Student: The target is an Imm33-like domain-containing protein from Pseudomonadota, possibly just one domain of it: MHLEDLQKQICEKYNSEYIPLDDMEMVAFAMQSLGQQPIYAVRMVLEKEENVSWFIHCGEYSSASDFYQAMHVSHLHQYLPEILPYLALEPGFQVIIDKHGYEDVWLNPIAQ

The starting design is an 88-residue minibinder: SPMREALADVRGFLEDMRREHAEFDTPEARALLRRIDAVLGSSDPVPEELDREARRLAFKFQLQLEAENMAQVLEQLRTGTATGPWDQ

Where do they meet?

Tutor: The binder lays its third helix across the target's strands and adjoining loops. Binder Arg55 and Arg56 pair with target Asp98 and Asp104, and binder Phe59 sits in a largely hydrophobic patch. The helix continues past target Tyr61, Tyr68, Phe55 and Val52, and the loop after it reaches target Met26 and Met71. All the structures and binding changes we discuss are computational predictions, not experimental observations.

Student: With the starting design as the parent, what do Arg56Lys, Leu63Gln and Glu66Asp do together?

Tutor: This variant is predicted to be strongly deleterious. In the parent, Arg56 forms a salt bridge with target Asp104, Leu63 rests on target Val42, and Glu66 hydrogen-bonds to target Tyr68. The mutations keep both charges but alter their reach, and make a hydrophobic side chain polar. No reliable bound arrangement emerges, and the blame cannot be assigned to one mutation.

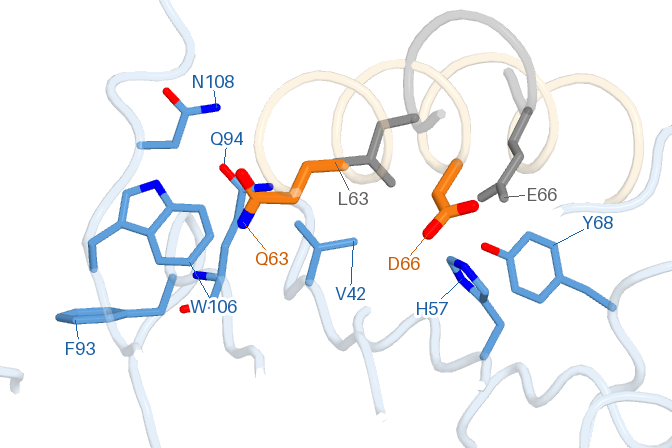
Glu66Asp and Leu63Gln are overlaid on the parent's pose near target Val42, His57 and Tyr68, with old side chains gray, new ones orange and target residues blue. Each close-up shows one of several predicted models, with close polar atoms joined by dashes; some don't hold up in repeat predictions, and the text doesn't count them.

Student: What about Phe59Ile alone?

Tutor: It is predicted to be strongly deleterious too, leaving the binder's placement uncertain. Phe59 contacts target Tyr40, Ala41, Val42, Gln94, Ile96 and Trp106. Isoleucine is also hydrophobic, but its smaller, branched side chain probably cannot cover that surface as a flat ring does.

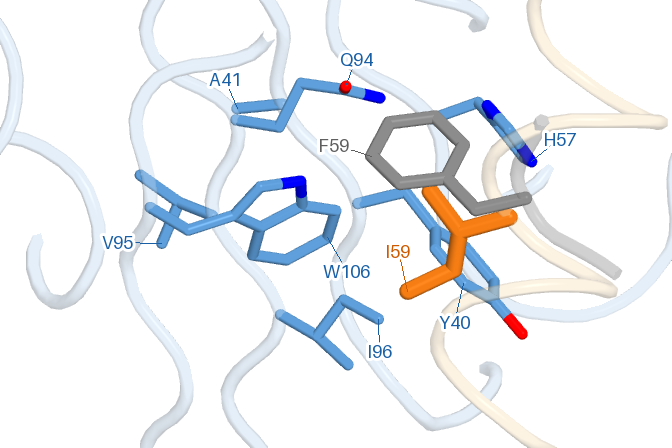
Phe59Ile is overlaid on the parent's pose among target Tyr40, Ile96 and Trp106.

Student: How does Trp86Met fare, in the binder's loop?

Tutor: That is predicted to be neutral, so the parent stays. Tryptophan lies against target Met26, Ala70 and Met71, whereas methionine finds no lasting contact. These loop interactions apparently contribute little.

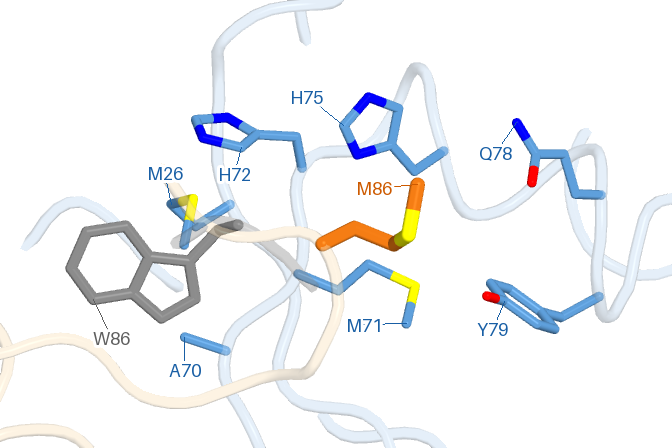
Trp86Met is shown near target Met26, Ala70 and Met71.

Student: And Leu74Gln, back on the helix?

Tutor: This mutation is predicted to be strongly beneficial, and the variant becomes the parent. Leucine touches target Glu50, Val52 and Phe55. Glutamine keeps the Glu50 and Val52 contacts and hydrogen-bonds to the target backbone at Asn51 and Val52. Its amide probably satisfies backbone groups that leucine can only cover. Elsewhere, binder Gln62 and Glu66 gain hydrogen bonds to target Tyr40 and His57, respectively.

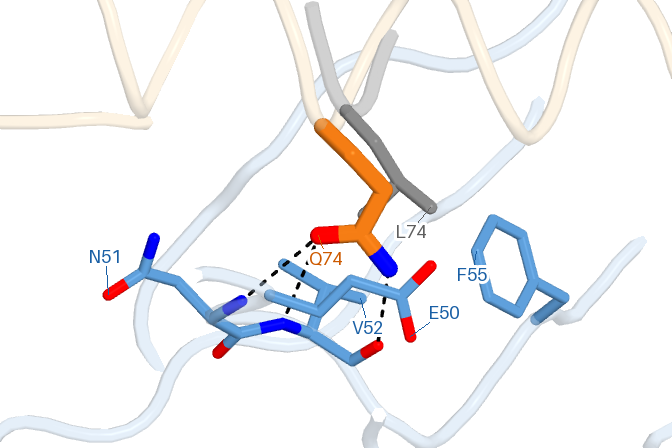
Leu74Gln is shown with target Glu50, Asn51, Val52 and Phe55.

Student: What happens when Glu66Ala is added?

Tutor: It is predicted to be beneficial and is carried forward. Glutamate hydrogen-bonds to target His57 and Tyr68 and lies against Tyr61 and Tyr68; alanine retains only the Tyr61 contact. Meanwhile, binder Val73 regains a contact with target Tyr68. Stripping water from a charge among these rings may cost more than the hydrogen bonds repay.

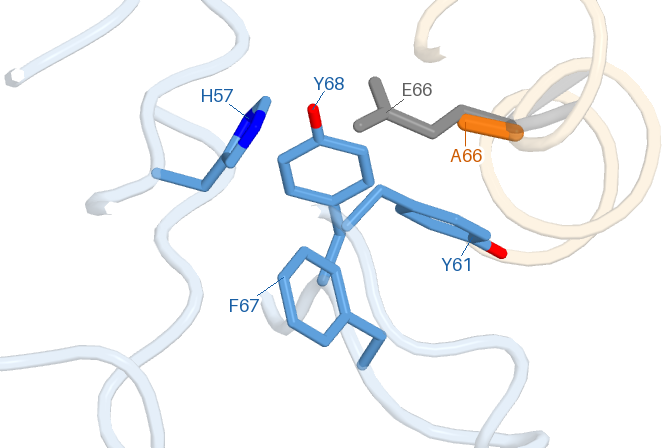
Glu66Ala appears beside target His57, Tyr61 and Tyr68.

Student: So the parent carries Gln74 and Ala66. What does Arg52His do?

Tutor: The effect is predicted to be neutral, and it is not kept. Arginine leans on target Asp104, while histidine touches and hydrogen-bonds to both Tyr102 and Asp104 of the target. The new bonds may simply replace ones made with water.

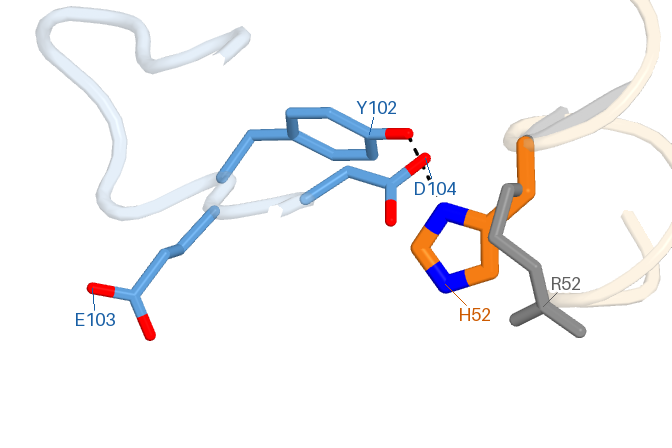
Arg52His is shown with target Tyr102, Glu103 and Asp104.

Student: And Leu65Pro?

Tutor: Proline is predicted to be deleterious here. Both side chains touch target Tyr61, and binder Arg78 even gains a salt bridge to target Glu49, so the contacts do not explain the loss. The likely cause is strain in the binder's third helix, since proline lacks the backbone hydrogen needed for helical hydrogen bonding.

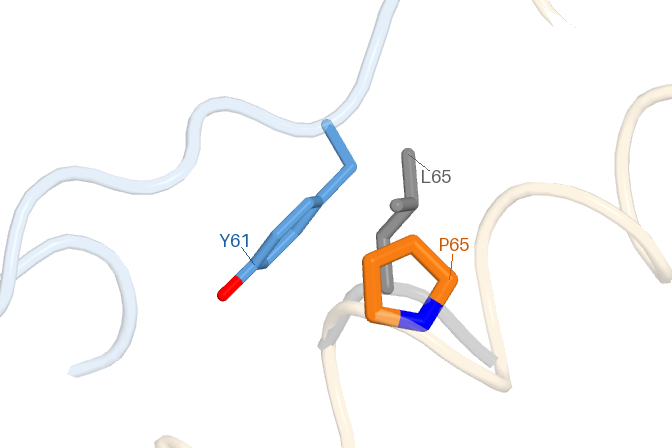
Leu65Pro appears next to target Tyr61.

Student: What comes of combining Arg56Tyr, Leu65Glu and Gln74Met?

Tutor: The combination is predicted to be strongly deleterious, and the binder shifts on the target. Tyr56 gives up arginine's salt bridge to target Asp104 and meets target Pro38, Asp98 and Tyr102 instead. Glu65 loses hold of target Tyr61. Met74 trades glutamine's bonds to the target backbone for a hydrophobic patch including target Val42, Met44 and Phe55. Any of these changes could contribute.

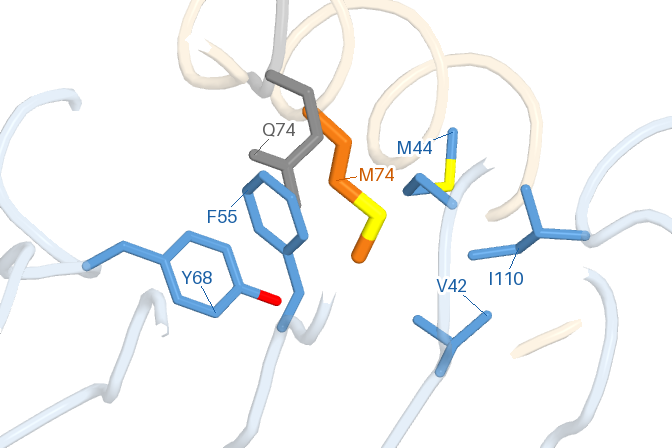
Gln74Met is shown near target Val42, Met44 and Phe55, with the parent overlaid on the new pose.

Student: How about Asp87Tyr in the loop?

Tutor: It is predicted to be neutral, leaving the parent unchanged. Aspartate hydrogen-bonds to target His72 and His75. Tyrosine settles against target Met26 and bonds to His72 through its own backbone, while binder Thr83 loses its contacts with target Met26 and Ala70. The gains and losses may cancel.

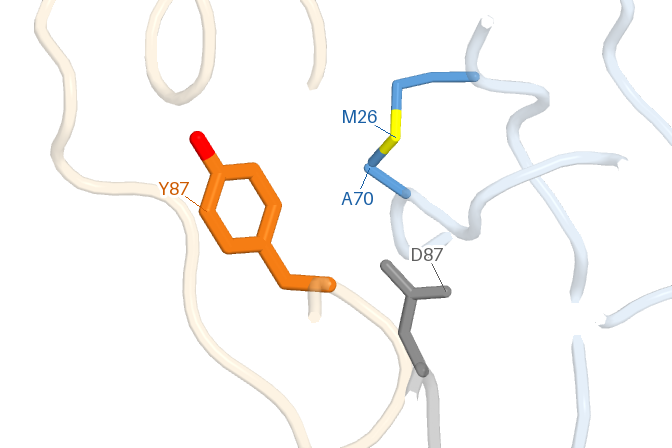
Asp87Tyr is shown by target Met26 and Ala70, with the parent overlaid on the new pose.

Student: What does reversing a charge with Asp51Arg do?

Tutor: This too is predicted to be neutral and is not retained. Aspartate only grazes target Tyr102, and arginine makes fuller contact with it. However, binder Phe59 loses touch with target Trp106, which might offset any gain.

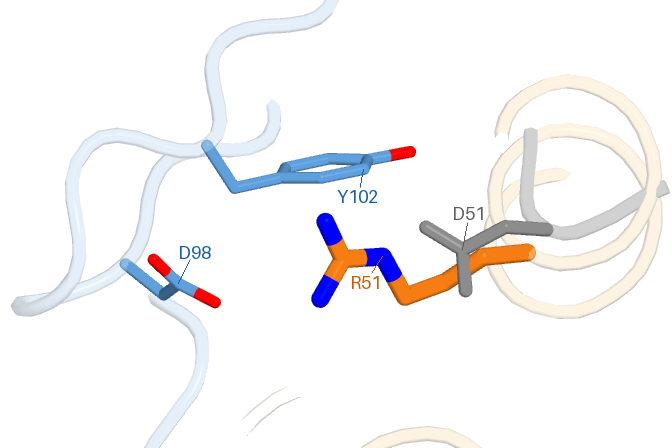
Asp51Arg appears with target Asp98 and Tyr102.

Student: And Asn69Gln, Val73Ile and Trp86Ala together?

Tutor: As a set they are predicted to be neutral, so the parent stands. Binder Gln69 reaches farther than asparagine, hydrogen-bonding to target Tyr61 and the target backbone at Ala64, Phe67 and Tyr68. Ile73 keeps valine's contact with target Tyr68. Ala86 loses tryptophan's contacts, including target Met31 and Met71. The effects could be individually small or could offset one another.

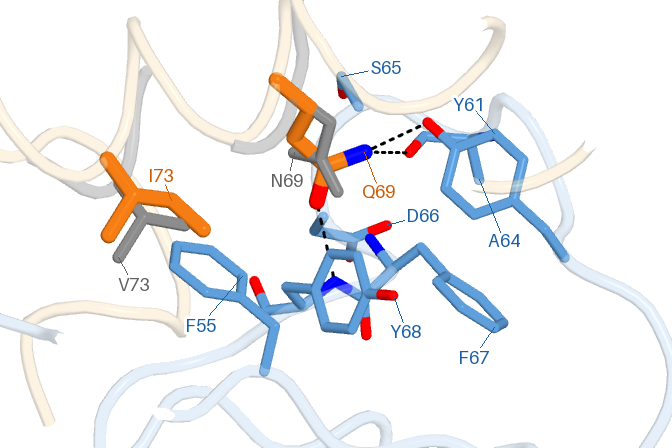
Asn69Gln and Val73Ile are shown near target Phe55, Tyr61, Phe67 and Tyr68.

Student: What about Asp51Leu, Leu77Val and Asp87Tyr?

Tutor: This variant is predicted to be beneficial and becomes the parent. Leu51 brings a nonpolar side chain against target Tyr102. Val77 keeps target Val52 but drops leucine's contacts with target Asn51 and Ala70, while Tyr87 exchanges aspartate's hydrogen bonds for contact with target Met26 and Ala70. Binder Gln74 also gains packing against target Val52 and Phe55. Since Asp87Tyr alone is neutral, the gain seems to need at least one of the other mutations, but neither is isolated.

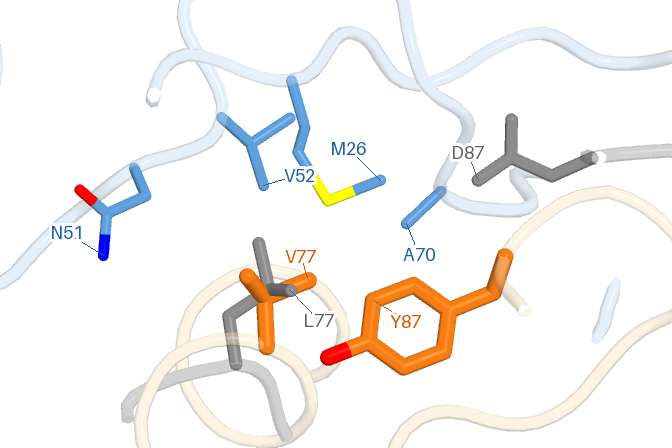
Asp87Tyr and Leu77Val are shown with target Met26, Asn51, Val52 and Ala70, with the previous parent overlaid on the new pose.

Student: On this parent, how does Ala66Gln fare?

Tutor: Glutamine is predicted to be neutral, and alanine stays. The contact at this position moves from target Tyr61 to Phe67 and Tyr68, and binder Gln62 loses its hydrogen bond to target His57. A side chain of glutamate's size can evidently fit, suggesting that the benefit of Glu66Ala comes from removing charge, although the parents differ.

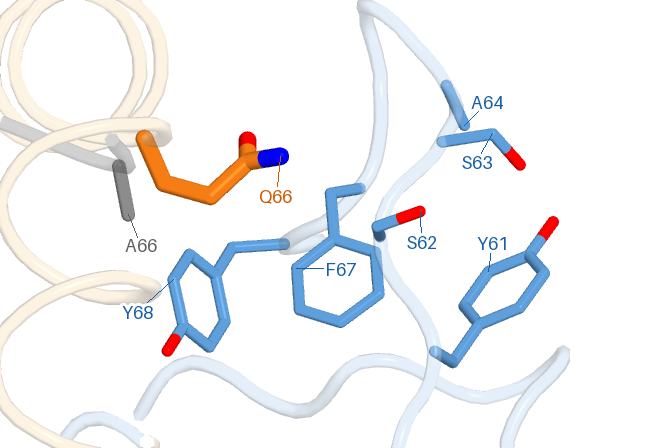
Ala66Gln appears among target Tyr61, Phe67 and Tyr68.

Student: And Trp86Phe?

Tutor: The smaller ring is predicted to be neutral and is not adopted. It keeps contact with target Met31, Met71 and His75, swaps target Gln69 for Tyr79, and loses a backbone hydrogen bond to His75. As with methionine, the position seems undemanding.

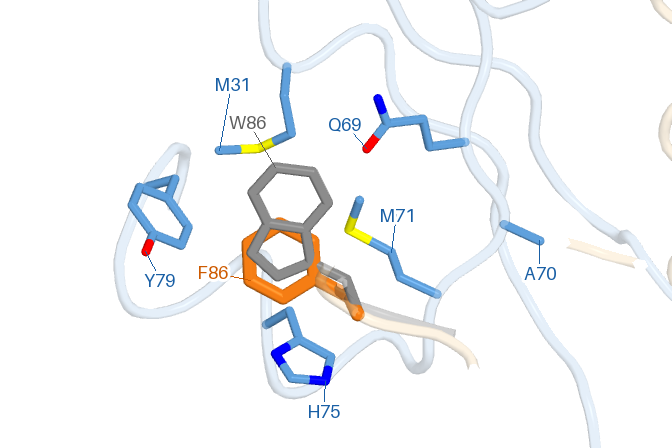
Trp86Phe is shown with target Met31, Met71, His75 and Tyr79.

Student: What does Val73Ile do by itself?

Tutor: It is predicted to be neutral, so valine remains. Isoleucine keeps the contact with target Phe55 and adds Tyr68, but binder Met70 loses that same tyrosine. The extra carbon may merely redistribute the packing.

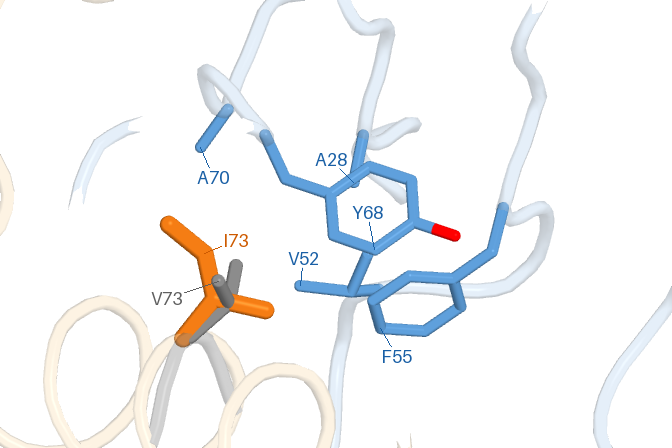
Val73Ile appears near target Val52, Phe55 and Tyr68.

Student: How about Asn69Lys?

Tutor: Lysine is also predicted to be neutral and is not kept. It preserves asparagine's hydrogen bond to the backbone of target Ala64 but loses the one to target Tyr61, which therefore looks dispensable.

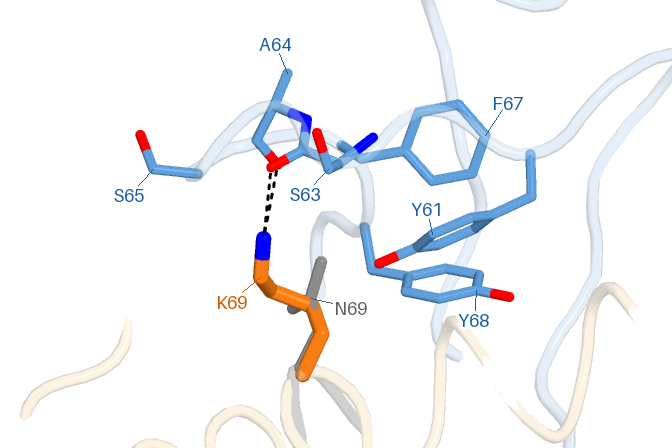
Asn69Lys is shown beside target Tyr61, Ala64 and Tyr68.

Student: And Arg56Met?

Tutor: That mutation is predicted to be neutral, and the parent is unchanged. Methionine loses the salt bridge but still lies against target Asp104 and Trp106, and binder Gln62 regains a hydrogen bond to target Tyr40. A long side chain that packs here may be enough, which cautions against blaming the two deleterious triple variants on this salt bridge alone.

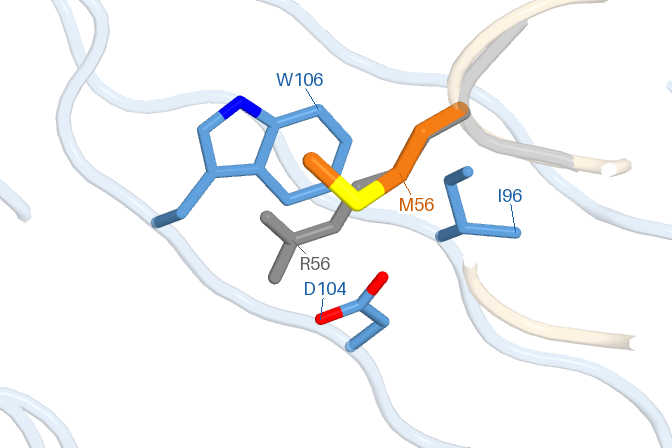
Arg56Met appears with target Ile96, Asp104 and Trp106.

Student: Which variant ranks best overall?

Tutor: The one carrying Asp51Leu, Glu66Ala, Leu74Gln, Leu77Val and Asp87Tyr, a set predicted to be strongly beneficial relative to the start. Its sequence is: SPMREALADVRGFLEDMRREHAEFDTPEARALLRRIDAVLGSSDPVPEELLREARRLAFKFQLQLAAENMAQVQEQVRTGTATGPWYQ

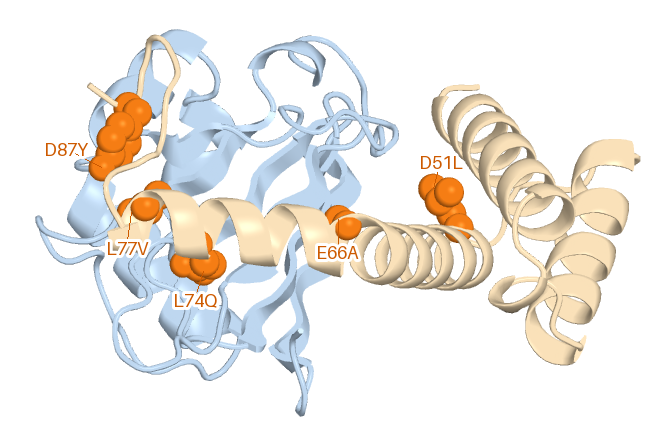
The whole final complex is shown with the target pale blue, the binder pale orange and the side chains that differ from the start as orange spheres.

Student: What does this target want from a binder, then?

Tutor: The predictions favor an unbroken helix with phenylalanine at binder position 59, covering the patch around target Tyr40, Ile96 and Trp106, and glutamine at 74, bonding to the target backbone at Asn51 and Val52. Between them, they favor an uncharged residue at 66, either alanine or glutamine. Binder Leu51, Val77 and Tyr87 are favored as a group. Binder Arg55, Gln62 and Met70 also engage target Asp98, His57 and Phe55, respectively, though no variant tests them.

Binder positions 52, 56, 69, 73 and 86 tolerate the single substitutions examined, and extra contacts there bring no clear predicted gain. The predictions argue against isoleucine at 59, proline at 65 and glutamate at 66. Glutamine at 63, glutamate at 65 and methionine at 74 deserve caution, but the evidence against them comes only from combined mutations.